The target was glutaredoxin 1 from Francisellaceae, a member of a family of small thiol-disulfide redox proteins. Its binding site combined an exposed loop with neighbouring strand and helix residues, and the binder was a 120-residue nanobody.

Target sequence: MKVKIYTRNGCPYCVWAKQWFEENNIAFDETIIDDYAQRSKFYDEMNQSGKVIFPISTVPQIFIDDEHIGGFTELKANADKILNKK

Starting nanobody: EVQLVESGGGLVQPGRSLTLSCAASGFTFSSRLSGWYRQAPGKQRELVAAINHLGTYYIDSVRGRFTISRDNAKNSIYLQMNSLRPEDTALYYCARPVKNPNTKYSVLYWGQGTQVTVSS

Predicted starting complex, target first:
Amino acid sequence: MKVKIYTRNGCPYCVWAKQWFEENNIAFDETIIDDYAQRSKFYDEMNQSGKVIFPISTVPQIFIDDEHIGGFTELKANADKILNKK
Amino acid sequence: EVQLVESGGGLVQPGRSLTLSCAASGFTFSSRLSGWYRQAPGKQRELVAAINHLGTYYIDSVRGRFTISRDNAKNSIYLQMNSLRPEDTALYYCARPVKNPNTKYSVLYWGQGTQVTVSS
């Protein structure tokens, strides 16, 4: 299982998403985007990429095996299916 | 060539149900990203529900009432719409991203749409 998470410092949902992966013994690769302009560009590029399941404007953003899940809310909503693929 | 054909729309009373279908040709839905969008008169087209290999997504206004599903054998996706409300009235489209081989960008490829009207 390959997990990629995009975050920023000072983001409580980012911390909670990482904690969820840690509690479930799932390794992840994190890219931190603290600069607002760079983060806004990231959203625009992802929204035009065809890779996101819905338009994004926040962090965290989580990809599992290159499939976009969304943020922490979507991680929790899809948790059972994700854990069954583990 | 890629075609998406939506069906199942109609005029229904509030509180009733409809099932929308989207059949694809020229590609497969399999575990690829696909979704349902809607456009009400005078509004922008909005995502309603989406599905990929690992999960589903719903906007808040339809969560608990609508269910997206996929049947790979029929190369189709569906939207089960329960407890319909007048504000669900819209032209409903199925869509998927199609990558332009000449750029790094993708665009949504749309069907023609199927009209859903919820009225007393």

Residues were numbered sequentially along each chain, without an antibody numbering scheme. Initially, the nanobody's second complementarity-determining region (CDR2) lay against target Ile53 and Phe54 in the loop and Ile64, Glu67 and Ile69 in the strands, while CDR3 met target Gln48 to Gly50. All structures and binding effects were model predictions, and experiments might show something different. Each mutant was made from, and compared with, the current lead, the best design up to that point.

H53R, in CDR2, was predicted to favor binding to the target. Histidine had rested against target Glu67 and hydrogen-bonded to Lys85. Arginine kept the Glu67 packing, bonded to that residue through its own backbone and reached the backbone of target Asp65, although binder Leu54 lost touch with target Ile69. A long, positive side chain plausibly suited this acidic stretch, and the mutant became the current lead.

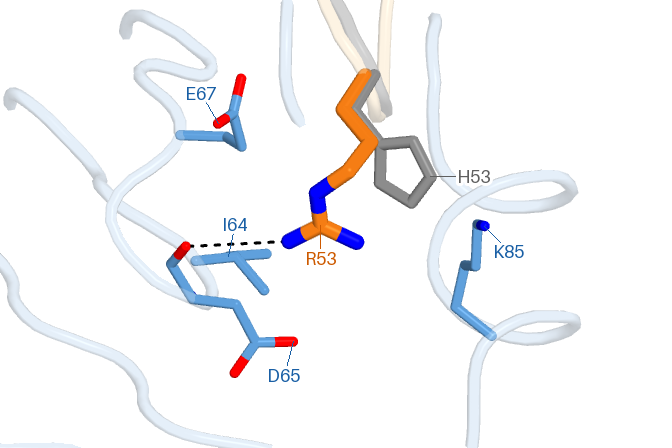
H53R beside target Asp65, Glu67 and Lys85, with the old side chain in gray, the new one in orange and target residues in blue. Only one of the repeated predictions is pictured each time, with dashes for its possible hydrogen bonds; the text follows the consensus of the predictions, so the two can differ.

Judged against the current lead, the P97L mutant's predicted hold on the target was far looser. Pro97 in CDR3 had sat against target Gly50, and with leucine the binder could not be placed reliably. The compact proline ring may have both shaped CDR3 and fitted closely against the target loop.

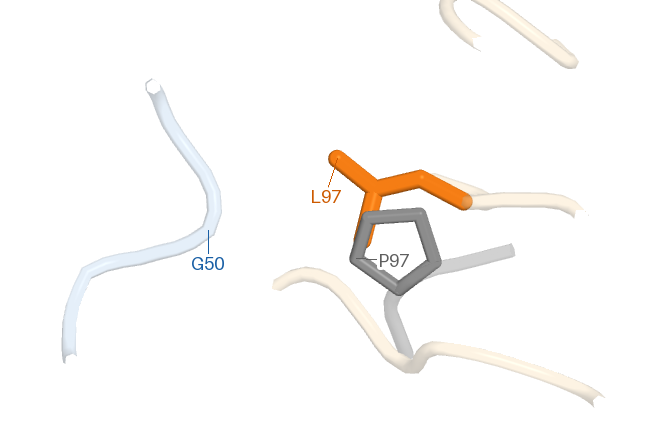
P97L beside target Gly50.

Following N52D, the binder was expected to bind much less tightly. Asn52 in CDR2 had contacted target Ile53 and hydrogen-bonded to the backbone of His68, whereas the mutant gave no dependable complex. Aspartate has nearly the same shape, so the likely difficulty was the loss of the amide hydrogen-bond donor, or a negative charge close to target Glu67.

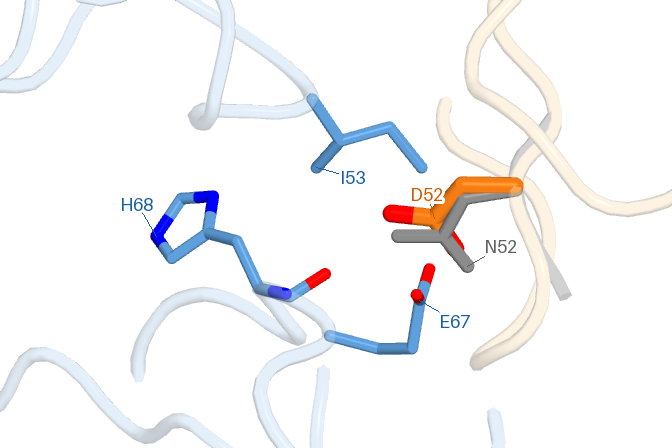
N52D, overlaid on the earlier design's pose, with target Ile53, Glu67 and His68.

The binder bearing I51V+Y57T greatly underperformed the current lead in the predictions. In CDR2, Ile51 had only grazed target Ile53, while Tyr57 had covered both Ile53 and Phe54. No trustworthy arrangement emerged for the mutant. Removing an aromatic ring from this hydrophobic pair seemed the likelier cause, but the two replacements were not separated.

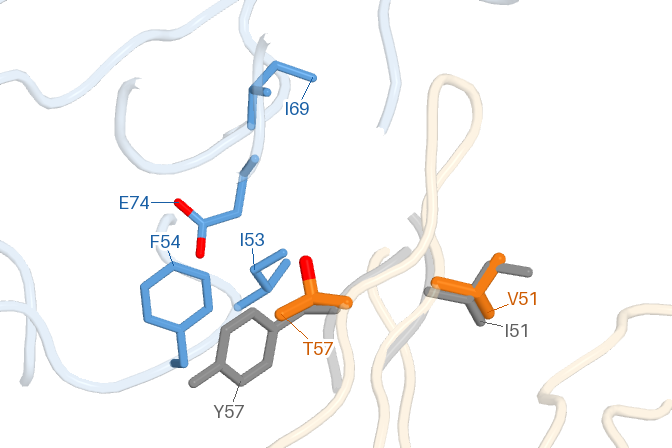
I51V+Y57T with target Ile53, Phe54, Ile69 and Glu74.

In the model, L54Y appeared to leave the binder far worse at binding the target. Leu54 in CDR2 had lain against target Ile64, Glu67 and Lys85. Tyrosine contacted Ile64, Asp65, Glu67 and Ile69 and hydrogen-bonded to Asp65, and binder Lys104 gained a salt bridge to target Glu45. These contacts did not explain the decline, though accommodating a hydroxyl at a partly hydrophobic patch may have been costly.

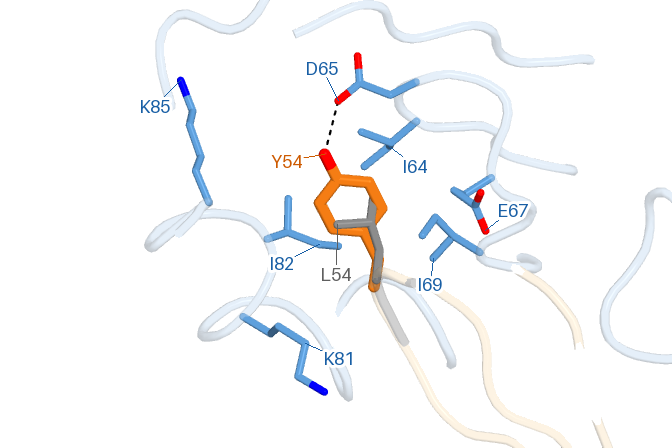
L54Y among target Ile64, Asp65, Glu67, Ile69 and Lys85.

S31G+L54F favored binding in the model and was carried forward. Binder Phe54 retained leucine's contacts with target Ile64 and Glu67, exchanged Lys85 for Ile69 and Asn78, and bonded to Asn78 through its backbone. In CDR1, Gly31 brushed target Glu67, where serine had made no lasting contact. The binder also shifted, forming backbone hydrogen bonds from Leu33 to target Glu67 and from Arg53 to target Lys81, while its Leu47 and Ala50 left the target loop. Neither replacement could be credited alone.

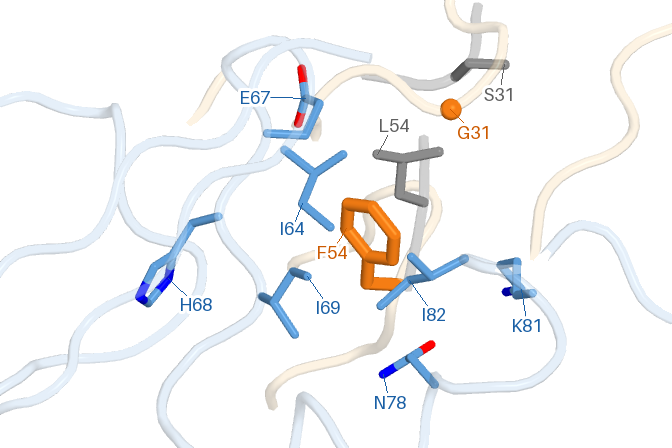
S31G+L54F with target Ile64, Glu67, Ile69 and Asn78.

The L33S mutant's computed hold on the target was looser than that of the current lead. Leu33 in CDR1 had packed against target Lys51 and Ile53 and made a backbone hydrogen bond to Glu67; serine merely skimmed this surface. Binder Arg53 gained contacts with target Glu67, including a salt bridge, but these apparently could not make up for the lost hydrophobic cover.

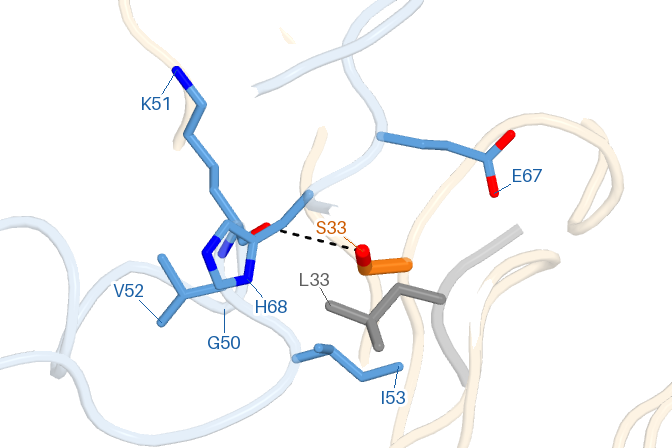
L33S near target Gly50, Lys51, Ile53 and Glu67.

With L33S+Y105E, the binder was predicted to bind less tightly. Serine again gave up leucine's packing against target Lys51 and Ile53, while neither tyrosine nor glutamate at CDR3 position 105 engaged the target steadily in this pose. Binder Arg53 gained a salt bridge to target Glu67, and binder Leu108 met target Gly50. The resemblance to L33S alone suggested that position 33 accounted for much of the loss.

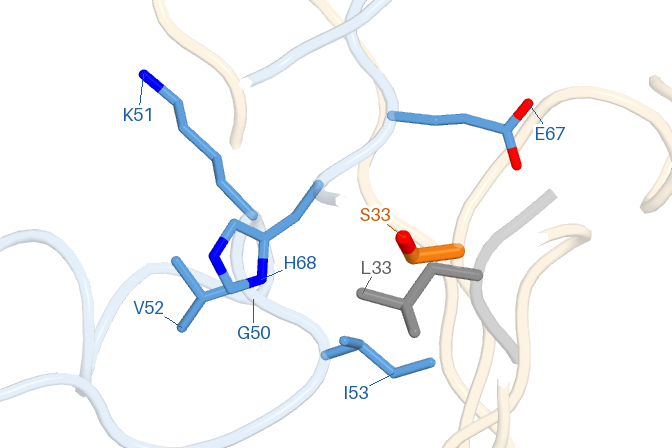
The L33S replacement of L33S+Y105E, with target Gly50, Lys51, Ile53 and Glu67.

The binder bearing F54I+N102R outperformed the current lead in the model and took its place. Ile54 kept the packing against target Ile64, Glu67 and Ile69 but released Asn78; CDR3 position 102 had no persistent contact before or after. The pose moved, returning binder Leu47 to target Phe54 and binder Ala50 to target Ile53, and bringing binder Asn52 against Glu67. In exchange, binder Leu33 lost its bond to Glu67, and Arg53 lost a salt bridge to target Asp65 and its bond to Lys81. The smaller isoleucine may have allowed this reseating, although an electrostatic contribution from Arg102 could not be excluded.

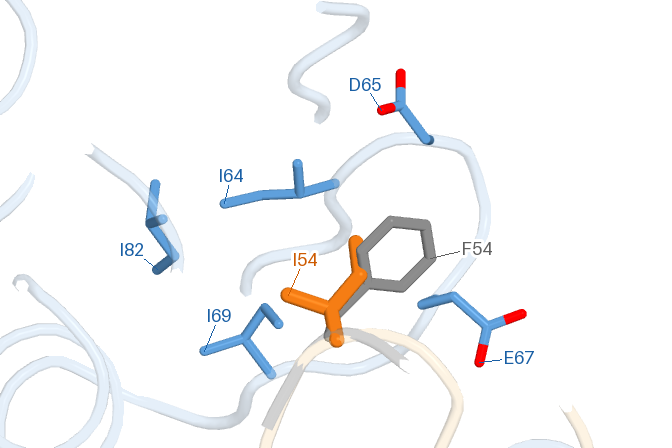
F54I, with the old binder overlaid on the new pose, beside target Ile64, Glu67 and Ile69.

As modelled, A50W+I54E left the binder much worse at binding. Ala50 had fitted against target Ile53, and Ile54 against Ile64, Glu67 and Ile69, but the mutant had no credible docked position. Tryptophan probably crowded a tight space, and glutamate would have brought negative charge to a hydrophobic patch with an acidic rim. Either might have sufficed.

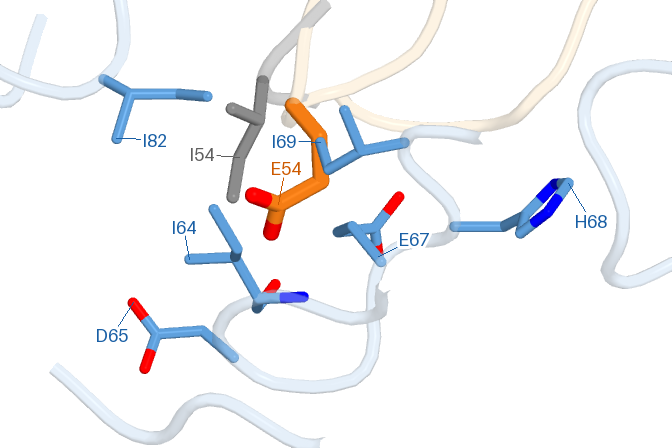
The I54E replacement of A50W+I54E, overlaid on the earlier design's pose, with target Ile64, Asp65, Glu67 and Ile69.

L33S+I54F was predicted to disfavor binding strongly. Serine surrendered leucine's contact with target Ile53, while phenylalanine added target Asn78 and Lys81 to isoleucine's partners. The binder shifted, its Arg53 forming a salt bridge to target Asp65 and its Leu47 leaving target Phe54. Broader contact at binder position 54 apparently did not compensate for a poorer fit on the target loop.

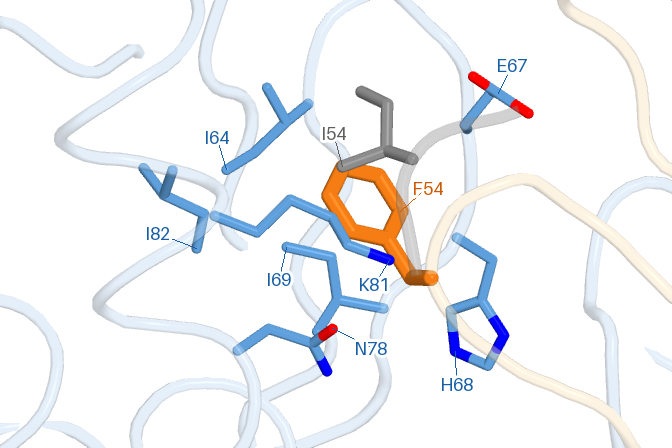
The I54F replacement of L33S+I54F, with target Ile64, Glu67, Ile69, Asn78 and Lys81.

Relative to the current lead, the P97L+Y105E mutant had a far looser modelled grip. Leu97 still lay against target Gly50, but Glu105 lost tyrosine's packing against target Gln48. Binder Ser106 also lost its hydrogen bonds to the backbones of target Gln48 and Ser49, and binder Thr56 its bond to target Lys81. This suggested a disturbance of CDR3 extending beyond the replaced residues.

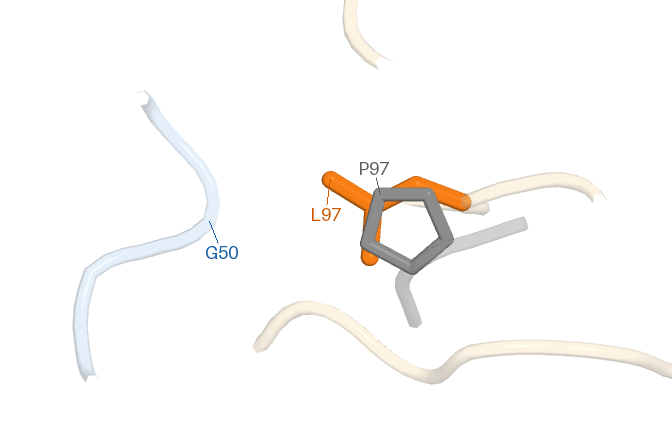
The P97L replacement of P97L+Y105E, beside target Gly50.

Following G55Y, much weaker binding was expected. Gly55 in CDR2 had only lightly touched the target, whereas tyrosine spread across target Ile64, Glu67, Ile69, Asn78, Lys81 and Ile82. However, binder Ile54 lost Ile64 and Glu67, and Arg53 lost its bond to the target Asp65 backbone. The ring seemed to win its contacts by displacing well-placed neighbours.

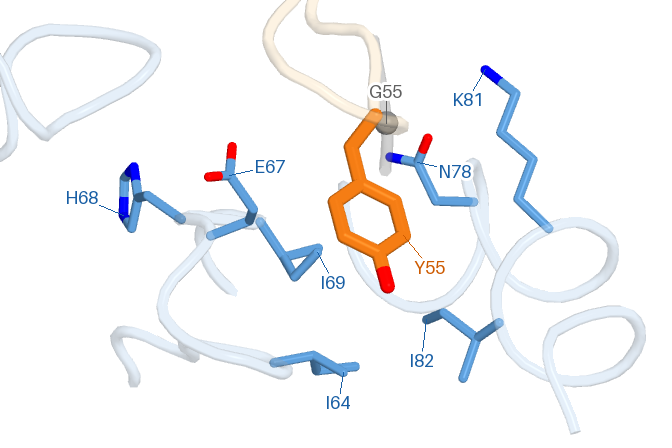
G55Y among target Ile64, Glu67, Ile69, Asn78, Lys81 and Ile82.

The binder bearing Y57N fell far short of the current lead in predicted binding. Asparagine still touched target Ile53 and Phe54 but no longer reached Glu74. Binder Ala50 and Ile59 closed on target Phe54, while binder Asn52 lost target Ile53 and Thr56 lost its bond to Lys81. A small polar amide was presumably a poor substitute for a broad ring over the hydrophobic loop.

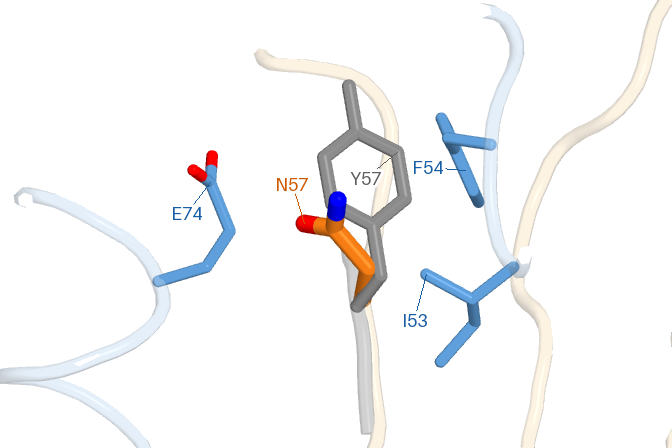
Y57N with target Ile53, Phe54 and Glu74.

In the model, I51L+P97N appeared to make the binder far worse at engaging the target. Position 51 stayed in marginal contact with target Ile53, but Asn97 retained little of proline's packing against Gly50. Binder Ser106 lost its bonds to target Gln48 and Ser49, and Arg53 its backbone bond to target Glu67. This fitted a structural role for proline, although I51L may have contributed.

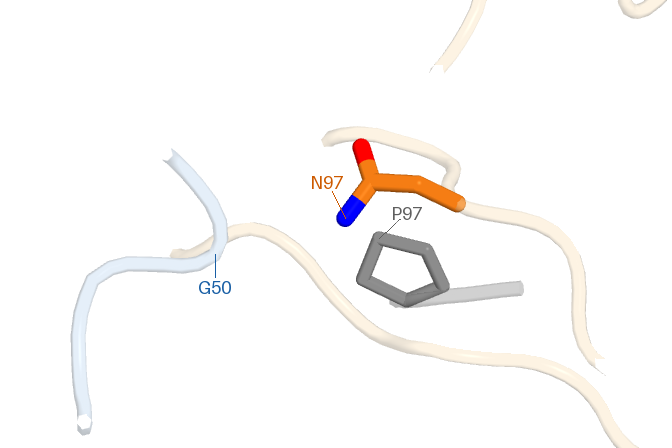
The P97N replacement of I51L+P97N, beside target Gly50.

I54V+S106L strongly disfavored computed binding. Valine preserved isoleucine's contacts with target Ile64, Glu67 and Ile69 and added Lys85. Leu106 lost serine's hydrogen bonds to target Gln48 and Ser49 and only grazed Asn47 and Gly50, while binder Pro97 came away from Gly50. The contacts pointed mainly to CDR3, without establishing that valine was harmless.

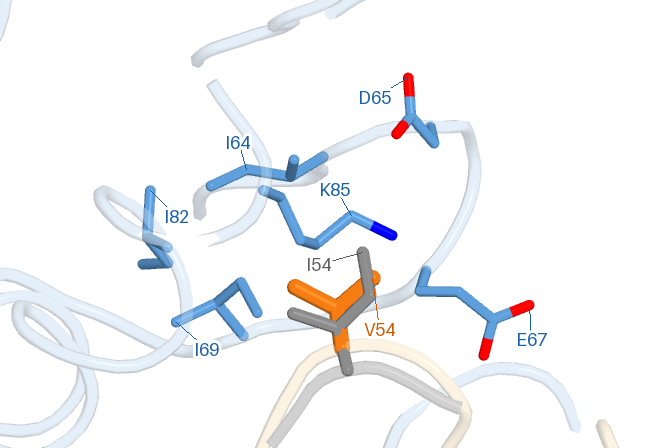
The I54V replacement of I54V+S106L, with target Ile64, Glu67, Ile69 and Lys85.

Judged against the current lead, the L33F+R53H mutant's predicted hold was much looser. Phe33 contacted target Ile53 as leucine had. Histidine still rested on target Glu67 but lacked arginine's salt bridge to it and the hydrogen bonds to Asp65 and Glu67, and binder Ile54 lost target Ile64. This agreed with the earlier advantage of arginine, though the bulk of Phe33 may have added a penalty.

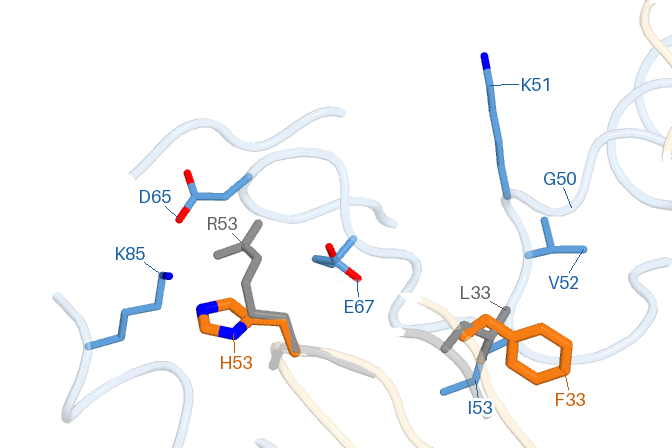
L33F+R53H with target Lys51, Ile53, Asp65 and Glu67.

After Y105S+S106R, the binder was expected to bind less tightly. Ser105 lost tyrosine's contact with target Gln48. Arg106 traded serine's bonds to target Gln48 and Ser49 for a hydrogen bond to the Asn47 backbone and packing against Gly50, which seemed to compensate only in part.

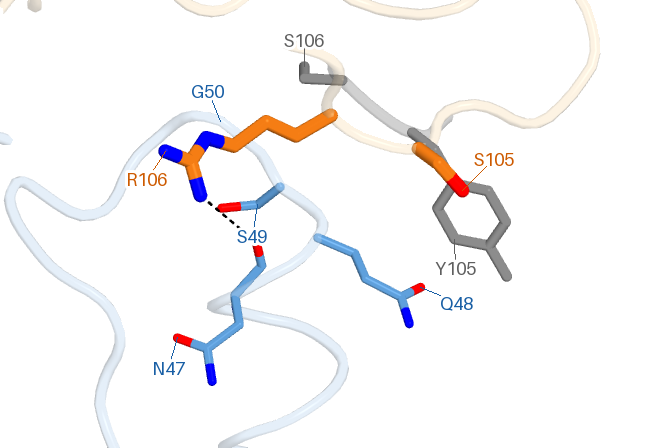
Y105S+S106R beside target Asn47, Gln48, Ser49 and Gly50.

The best design overall carried S31G+H53R+L54I+N102R relative to the starting nanobody. It was predicted to bind far better than the start, and its interface was modelled with confidence.

Final sequence: EVQLVESGGGLVQPGRSLTLSCAASGFTFSGRLSGWYRQAPGKQRELVAAINRIGTYYIDSVRGRFTISRDNAKNSIYLQMNSLRPEDTALYYCARPVKNPRTKYSVLYWGQGTQVTVSS

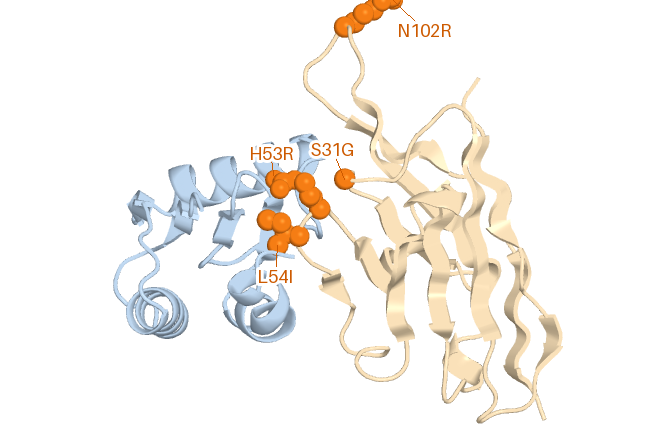
The whole final complex, with the target in pale blue, the binder in pale orange and the side chains that differ from the start as orange spheres.

Taken together, the predictions favored a binder that covered the target's Ile53 and Phe54 with Leu33, framework Leu47, a small Ala50 and an aromatic Tyr57. Along the target strands, they favored a neutral amide at binder position 52 for the His68 backbone, arginine at 53 for Asp65 and Glu67, and a hydrophobic side chain at 54 for Ile64 and Ile69. Isoleucine served there in the best design, with binder Thr56 bonding to target Asn78 and Lys81 nearby. In CDR3, the preferred arrangement was a compact Pro97 against target Gly50, Tyr105 against Gln48 and a small, polar Ser106 bonded to the target backbone. Binder Gly31 and Arg102 were retained, but their individual value remained unresolved.

The predictions argued against aspartate at binder position 52, tyrosine at 54 or 55, and small polar residues at 33 or 57. Every mutant that replaced Pro97 also fared badly. Bulk at 50 or 106 and glutamate at 54 looked unfavorable too, although these were seen only in combination. Additional contacts were not enough in themselves: the favored design engaged the target's hydrophobic loop and acidic strand region together while preserving the CDR3 hydrogen bonds.